Interviewer: A phenylalanine on a strand near the target's N-terminus is the only aromatic residue in the surface under discussion. The target is a bacterial GIY-YIG nuclease family protein, possibly just one domain of it, and the binder is a 78-residue minibinder.

The target sequence is MSWFTYLVECSDGSYYVGITKDLASRVAEHNAGKGASWTRIRRPVKLRFAQPFPSKSDARKREAEIKGWRREKKEALWRSAVNVLGSPG

The starting binder is QLSPEFMREFYRRYREDARREGRPLGPGPLTPEQHDMLQIIVAVLATRSPDEAAAVLARLPERFQAMARVAREVWEAQ

Structure prediction before any mutation:
């Protein structure tokens, strides 16, 4: 029932940040070419980060914050304790 | 939303797995936390190779490992 802020890695190595209440459906939409114009031509995408929030407003604030980060800082999210996908290292 | 077909087969197998392993079954549908985790599991399965997905899912908390195993079986059977 959470809102998620998520980050996918596109086929060209670029990152796309979004929010959704239905993470599985949204990722499937991206890979079906029905997500966003950015990801449509950069498929397949790979989910790298997801963080749950109780409200859309909280998820939007986090999305805006992450979108403003440099690539290196976005990549640190893989190792973040708040990443529900678990830290690789 | 997760598809009705996936959810029906997942729930059937998940309850069977709990029964086989001797784990207590809840009285009804998944809790909100379980539902959120299942969405995450399926998103991983949908975006990674089977080997990569298995590696990511193995890192989930122990209480979700049965769910991840069953979800992967259902996903791969489709």

How should we read what follows?

Designer: All the structures and binding effects come from computation, and none is measured. Each candidate carries substitutions in the binder and is compared with the working design, the best one so far. The starting binder has no reliable predicted placement on the target, so we cannot say what its residues touch.

Interviewer: What happens with Ile40 to Val and Thr47 to Tyr, both in the binder's second helix?

Designer: The ranking is essentially unchanged. Trimming one side chain and enlarging the other leaves the placement uncertain, and neither substitution is kept.

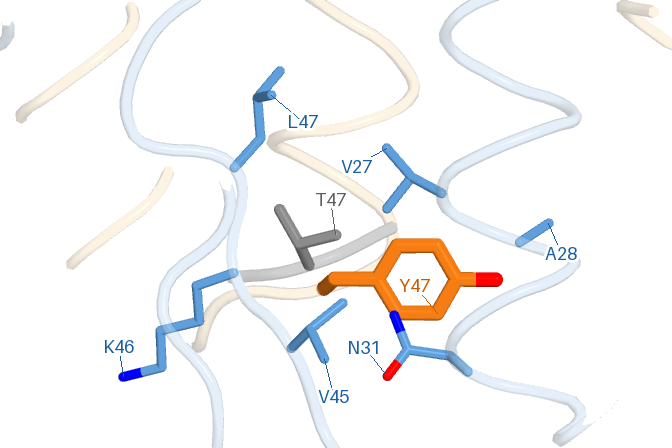
Thr47 to Tyr near target Val27, Lys46 and Leu47, with the old side chain gray, the new one orange and target residues blue, as in all the close-ups. These views use one predicted model apiece and draw its polar contacts as dashes; a bond that most other predictions lack is treated as absent in the text.

Interviewer: And Pro32 to Ile with Asp36 to Tyr, earlier in that helix?

Designer: That candidate ranks lower and remains unsettled on the target. Proline and aspartate often suit the early turns of a helix, but no contacts are available to explain the drop.

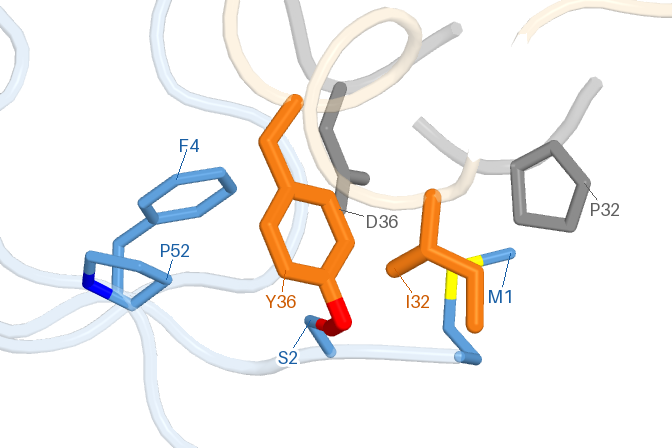
Asp36 to Tyr and Pro32 to Ile, with target Met1, Ser2, Phe4 and Pro52.

Interviewer: Suppose Pro32 to Val comes with Ile40 to Tyr?

Designer: It is inferior by the score, with no dependable pose. Both candidates that replace the proline lose ground, though each carries another substitution.

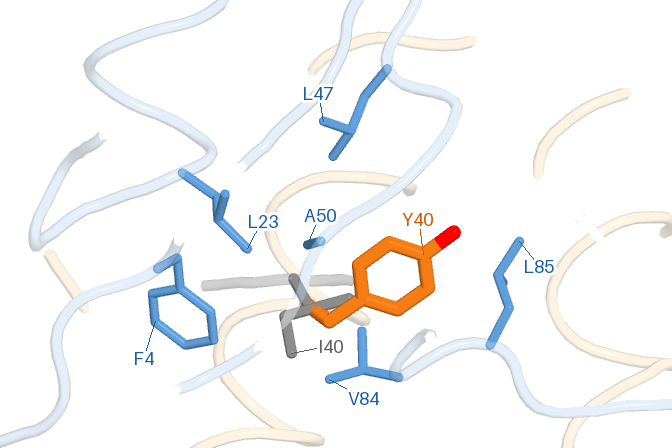
Ile40 to Tyr, with target Phe4, Leu23, Val84 and Leu85.

Interviewer: What about Thr47 to Ala, plus Glu52 to Arg in the third helix?

Designer: The prediction is weaker binding. This removes a hydroxyl and reverses a charge, but the docking is too uncertain to blame either.

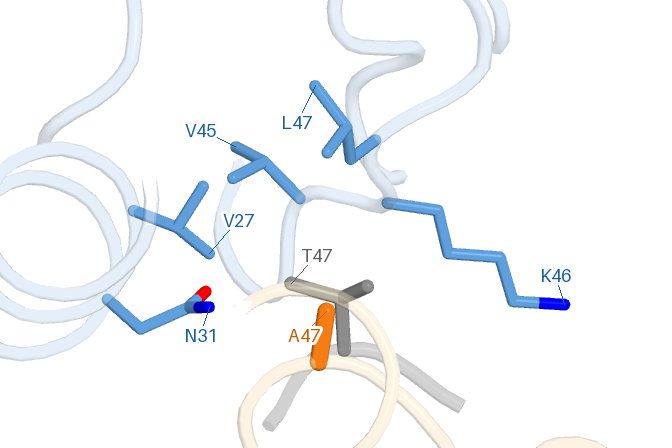
Thr47 to Ala, with target Val27, Asn31, Lys46 and Leu47.

Interviewer: Thr47 to Leu, together with Arg59 to Ser, also in the third helix?

Designer: This pair is predicted to impair binding. With a greasier side chain at 47 and a shorter, neutral one at 59, the binder still finds no clear seat.

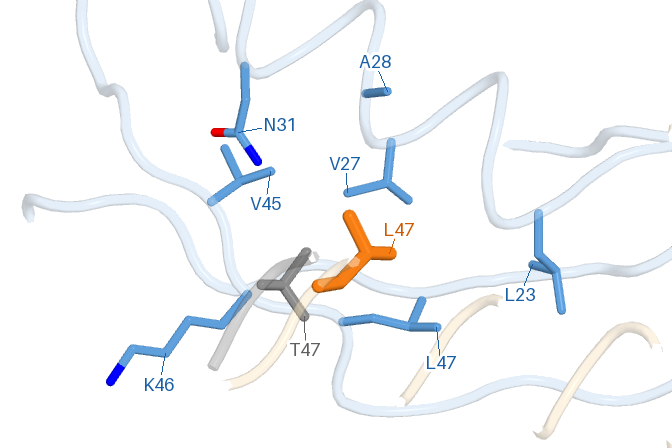
Thr47 to Leu, with target Leu23, Val27, Lys46 and Leu47.

Interviewer: How do Gln39 to Glu and Ala46 to Asp fare?

Designer: They rank lower. The second helix gains two negative charges, and its position against the target stays unresolved.

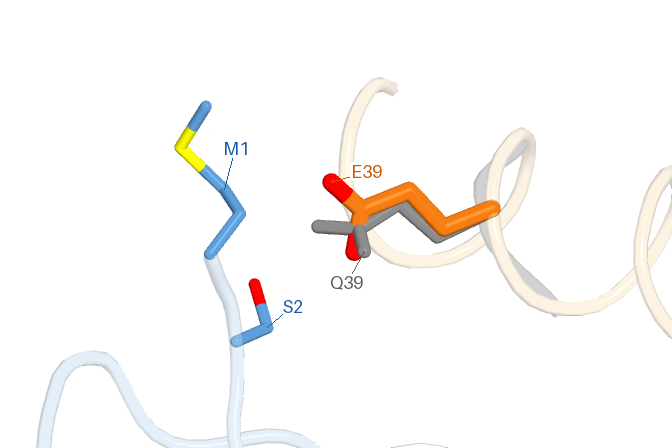
Gln39 to Glu, with the old binder overlaid on the new pose and target Met1 and Ser2 drawn.

Interviewer: And at the same positions, Gln39 to Ala and Ala46 to Lys?

Designer: Also inferior by the score, and also without a trustworthy placement. Neither charge at 46 helps in these pairings.

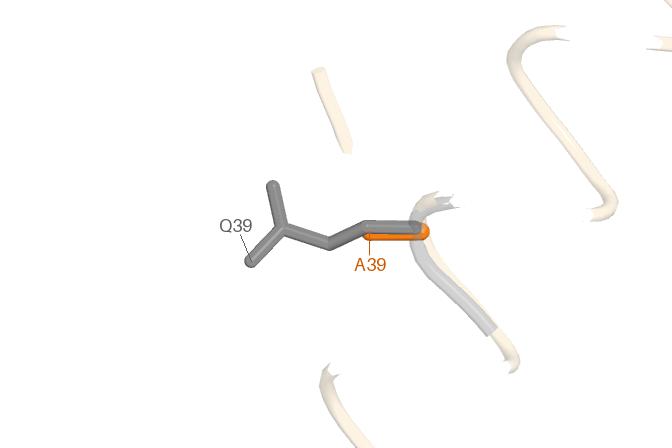
Gln39 to Ala, with the old binder overlaid on the new pose and no target residue near enough to draw.

Interviewer: What do Gln39 to Lys and Thr47 to Arg do?

Designer: The candidate is predicted to bind more weakly. Two long, positive side chains yield no definite interface from which to read a cause.

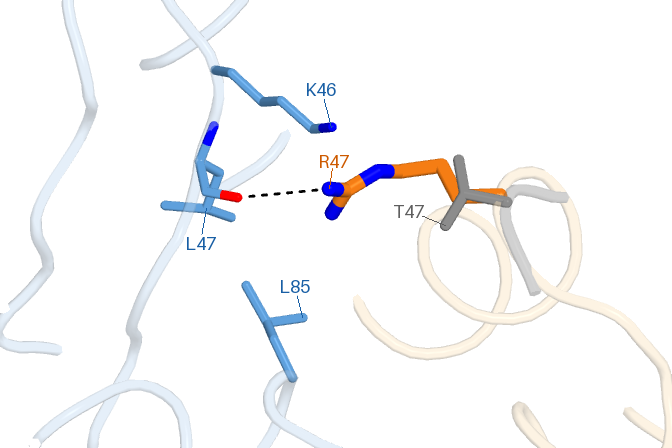
Thr47 to Arg, with the old binder overlaid on the new pose and target Lys46, Leu47 and Leu85 drawn.

Interviewer: How about Asp36 to Met with Ile40 to Phe?

Designer: It ranks below the working design. Making this helix face more hydrophobic is not enough to fix the binder in place.

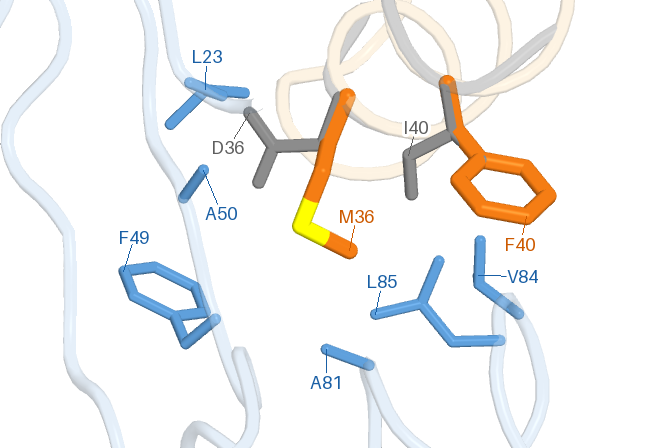
Asp36 to Met and Ile40 to Phe, with the old binder overlaid on the new pose and target Leu23, Phe49, Val84 and Leu85 drawn.

Interviewer: Thr47 to Ala again, now with Val56 to Ile in the third helix?

Designer: By the score it is inferior, and the pose remains doubtful. Ala47 has now appeared in two losing pairs, but never alone.

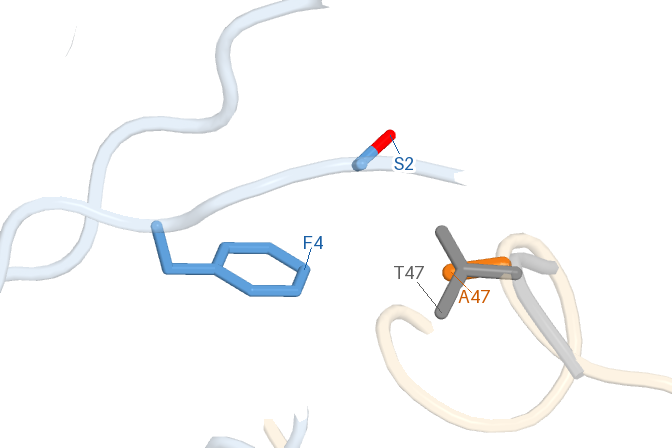
Thr47 to Ala, with the old binder overlaid on the new pose and target Ser2 and Phe4 drawn.

Interviewer: And Gln39 to Tyr with Val56 to Leu?

Designer: These are predicted to impair binding, with no firm placement to show why. The starting sequence remains the working design.

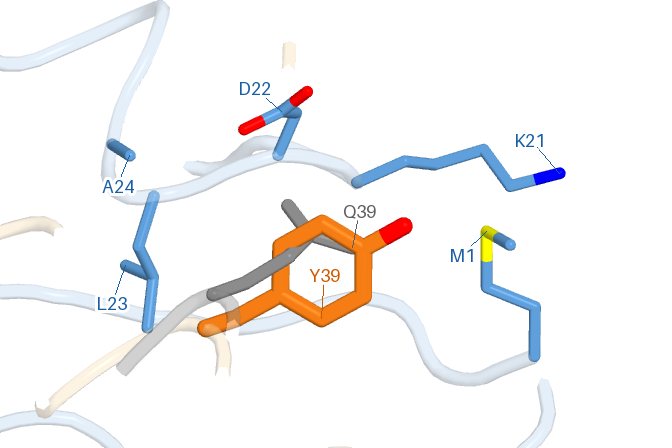
Gln39 to Tyr, with target Lys21, Asp22, Leu23 and Ala24.

Interviewer: What comes of Gln39 to Asn with Ile40 to Val?

Designer: From a working design with no assignable contacts, the modelled interface improves greatly, and a well-defined pose appears. Asn39 hydrogen-bonds to the target's Asp22 and to the backbone of its Leu23 and Ala24, while resting against Asp22 and Leu23. Val40 sits against the target's Phe4 and Val84.

Target Leu23 and Ala24 begin a helix, where backbone NH groups lack their usual partners, and a short polar side chain plausibly caps them. Valine suits the neighboring nonpolar patch. Val40 brought no gain earlier beside Tyr47, which points toward Asn39, though the tyrosine could have masked a benefit. Both substitutions enter the working design.

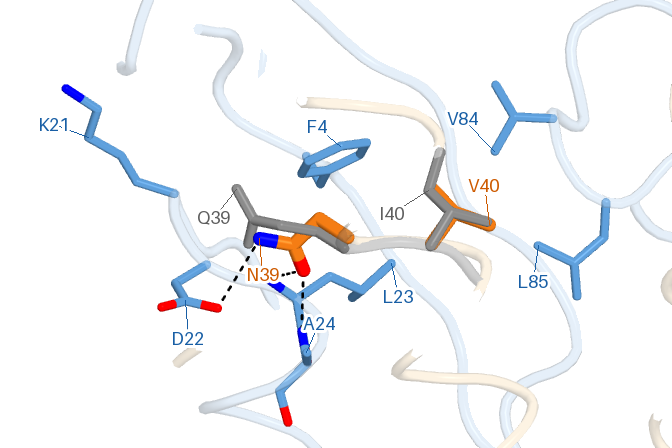
Gln39 to Asn and Ile40 to Val, with target Phe4, Asp22, Leu23, Ala24 and Val84.

Interviewer: What about Arg48 to Glu and Arg59 to Ile?

Designer: The binder's Arg48, in a loop, lies against the target's Lys46 and hydrogen-bonds to the backbone of its Leu47, despite the nearby positive charges of target Lys46 and Arg48. The binder's Arg59 rests on target Pro88. The candidate ranks far lower, and the defined pose is lost. Glutamate might seem a natural partner for those charges, but the arginines' packing and hydrogen bonding may matter more. Either substitution could be responsible.

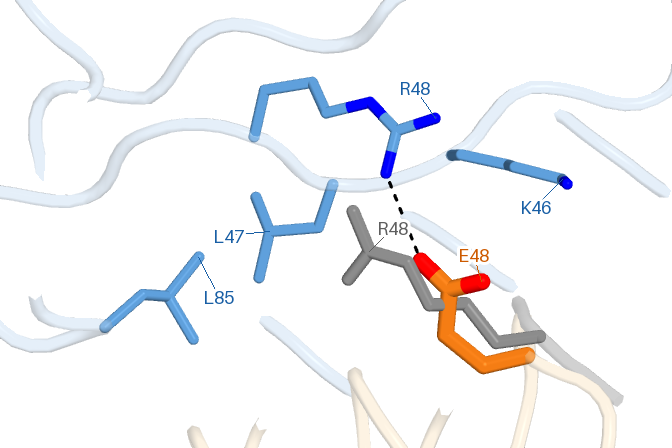
Arg48 to Glu, with target Lys46, Leu47, Arg48 and Leu85.

Interviewer: And Ala46 to Glu with Thr47 to Ser?

Designer: Ala46 only grazes the target's Asn31, and Thr47 leans on its Val27. This candidate is predicted to bind more tightly and becomes the working design. Glu46 now reaches across target Val27 and Ala28, while Ser47 meets target Lys46 and hydrogen-bonds to the Leu47 backbone. The binder's Ala43 also gains contact with target Ala24. Glutamate's carbon chain probably supplies packing that alanine cannot, and the smaller serine may approach the strand more easily, but their shares cannot be separated.

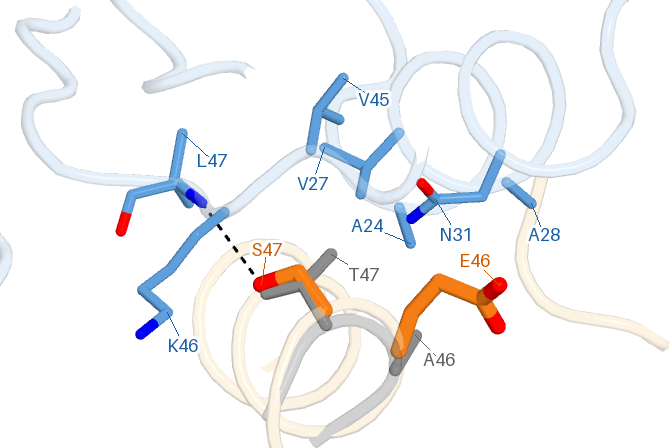
Thr47 to Ser and Ala46 to Glu, with target Val27, Ala28, Lys46 and Leu47.

Interviewer: Now take Asn39 to Ser and Glu46 to Asp.

Designer: Asn39 has its hydrogen bonds and packing at the start of the target helix, and Glu46 covers target Val27 and Ala28. With the shorter side chains, the modelled interface deteriorates. Ser39 keeps the hydrogen bonds but loses the packing, and Asp46 merely brushes target Ala28 and Asn31. The binder's Ala43 shifts from target Ala24 to Val27, and Val40 picks up target Leu23. Since polarity and charge are preserved, lost reach at one or both positions is the likely cost. Neither substitution stays.

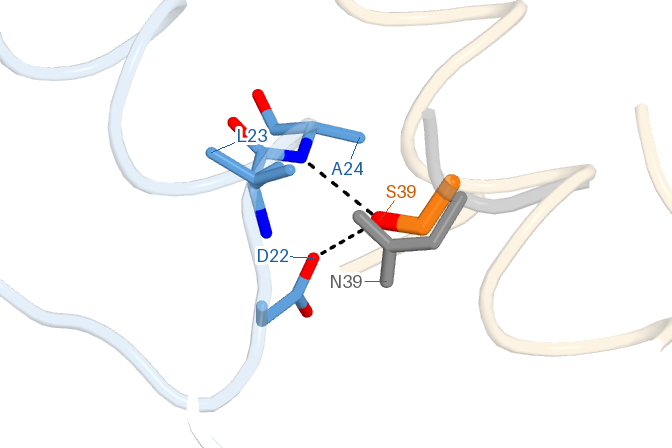
Asn39 to Ser, with target Asp22, Leu23 and Ala24.

Interviewer: What of Tyr11 to Val, in the first helix, with Arg48 to Tyr?

Designer: Tyr11 makes no consistent contact with the target. The binder's Arg48 still lies on target Lys46 and bonds to the Leu47 backbone, close to the positive charge of the target's own Arg48. The candidate is superior by the score, and both substitutions are carried forward. Tyr48 retains the backbone hydrogen bond and lies against both Lys46 and Leu47 of the target, so it probably adds packing while removing repulsion. Val11 also stays clear of the target, although an indirect effect through the fold cannot be excluded.

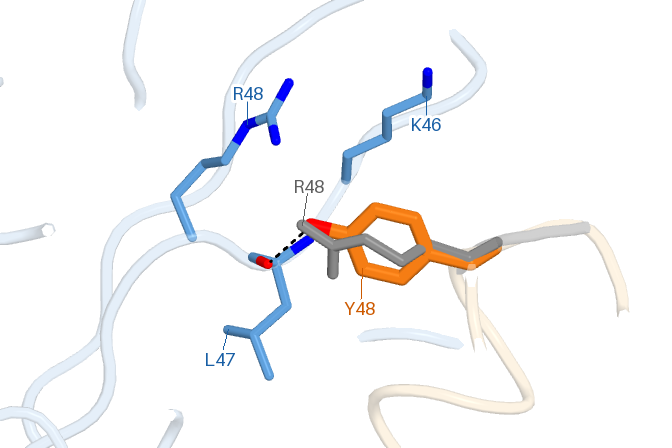
Arg48 to Tyr, with target Lys46, Leu47 and Arg48.

Interviewer: How does His35 to Val with Tyr48 to Thr compare?

Designer: His35, in the second helix, rests on the target's Met1, and Tyr48 makes the strand contacts just described. Predicted binding is much weaker, so the working design stands. Val35 still touches Met1, but Thr48 has no lasting contact with the target. That makes position 48 the likelier cause, and suggests that avoiding a positive charge is not enough: the side chain must also be large enough to cover the strand.

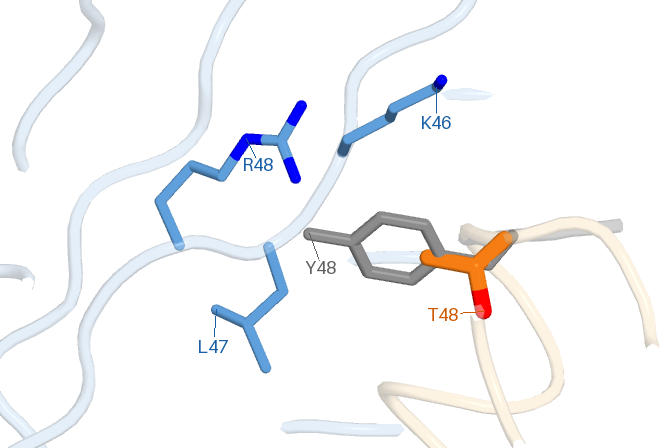
Tyr48 to Thr, with target Lys46, Leu47 and Arg48.

Interviewer: And Gln1 to Met with Glu52 to Leu?

Designer: Gln1, at the binder's tip, only skims the target's Asp22 and Ser25, while Glu52 forms a salt bridge with its Lys46. The candidate ranks lower and is set aside. The binder's new Met1 hydrogen-bonds through its backbone to target Asp22 and Ser25, and its Asp36 gains contact with the target's Met1. Leu52, however, loses touch with the target. The missing salt bridge probably outweighs those gains.

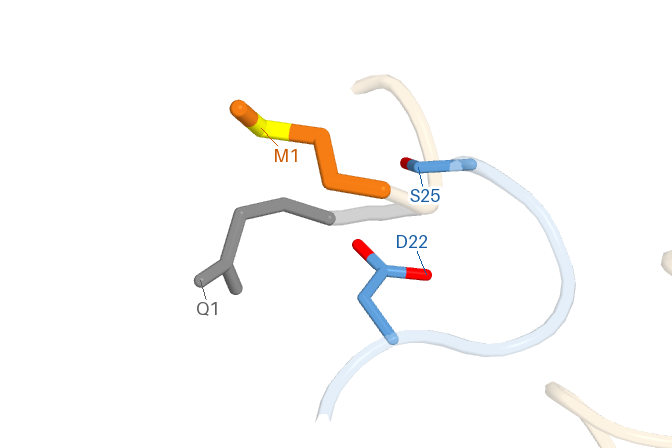
Gln1 to Met, with target Asp22 and Ser25.

Interviewer: Which design is best overall?

Designer: The one carrying Tyr11 to Val, Gln39 to Asn, Ile40 to Val, Ala46 to Glu, Thr47 to Ser and Arg48 to Tyr. It ranks far higher than the start, and its interface is confidently predicted.

Its sequence is QLSPEFMREFVRRYREDARREGRPLGPGPLTPEQHDMLNVIVAVLESYSPDEAAAVLARLPERFQAMARVAREVWEAQ

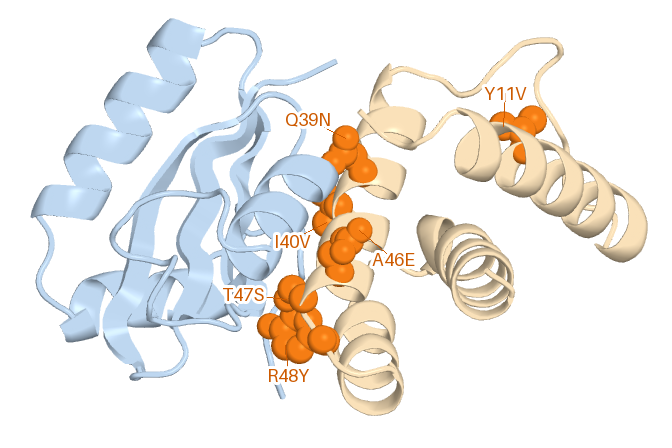
The whole final complex, with the target pale blue, the binder pale orange and side chains that differ from the start as orange spheres.

Interviewer: So what does this target want from a binder?

Designer: The predictions favor an interface carried by the second helix and the loop after it. Position 39 suits asparagine, which both bonds to and packs against the start of the target helix around Asp22. Small nonpolar residues fit beside it: Val40 on target Phe4 and Val84, Val42 on target Ala24, and Ala43 on target Leu23 and Ala24. Glutamate at 46 has the length to reach target Ala28.

At the target's strand, the models favor a small hydroxyl side chain at 47 and a large neutral one such as tyrosine at 48, both positions bonding to the backbone of target Leu47, with an acid at 52 to pair with target Lys46. Around the edges, His35 meets target Met1, Asp36 bonds to target Ser2 and touches Phe4, and Arg59 and Leu60 rest on target Pro88 and Leu85, respectively.

Because every substitution comes in a pair, the warnings are inferences. The predictions argue against shortening 39 and 46 together, placing a small or acidic residue at 48, giving up the acid at 52, and adding hydrophobic bulk at 36 and 40.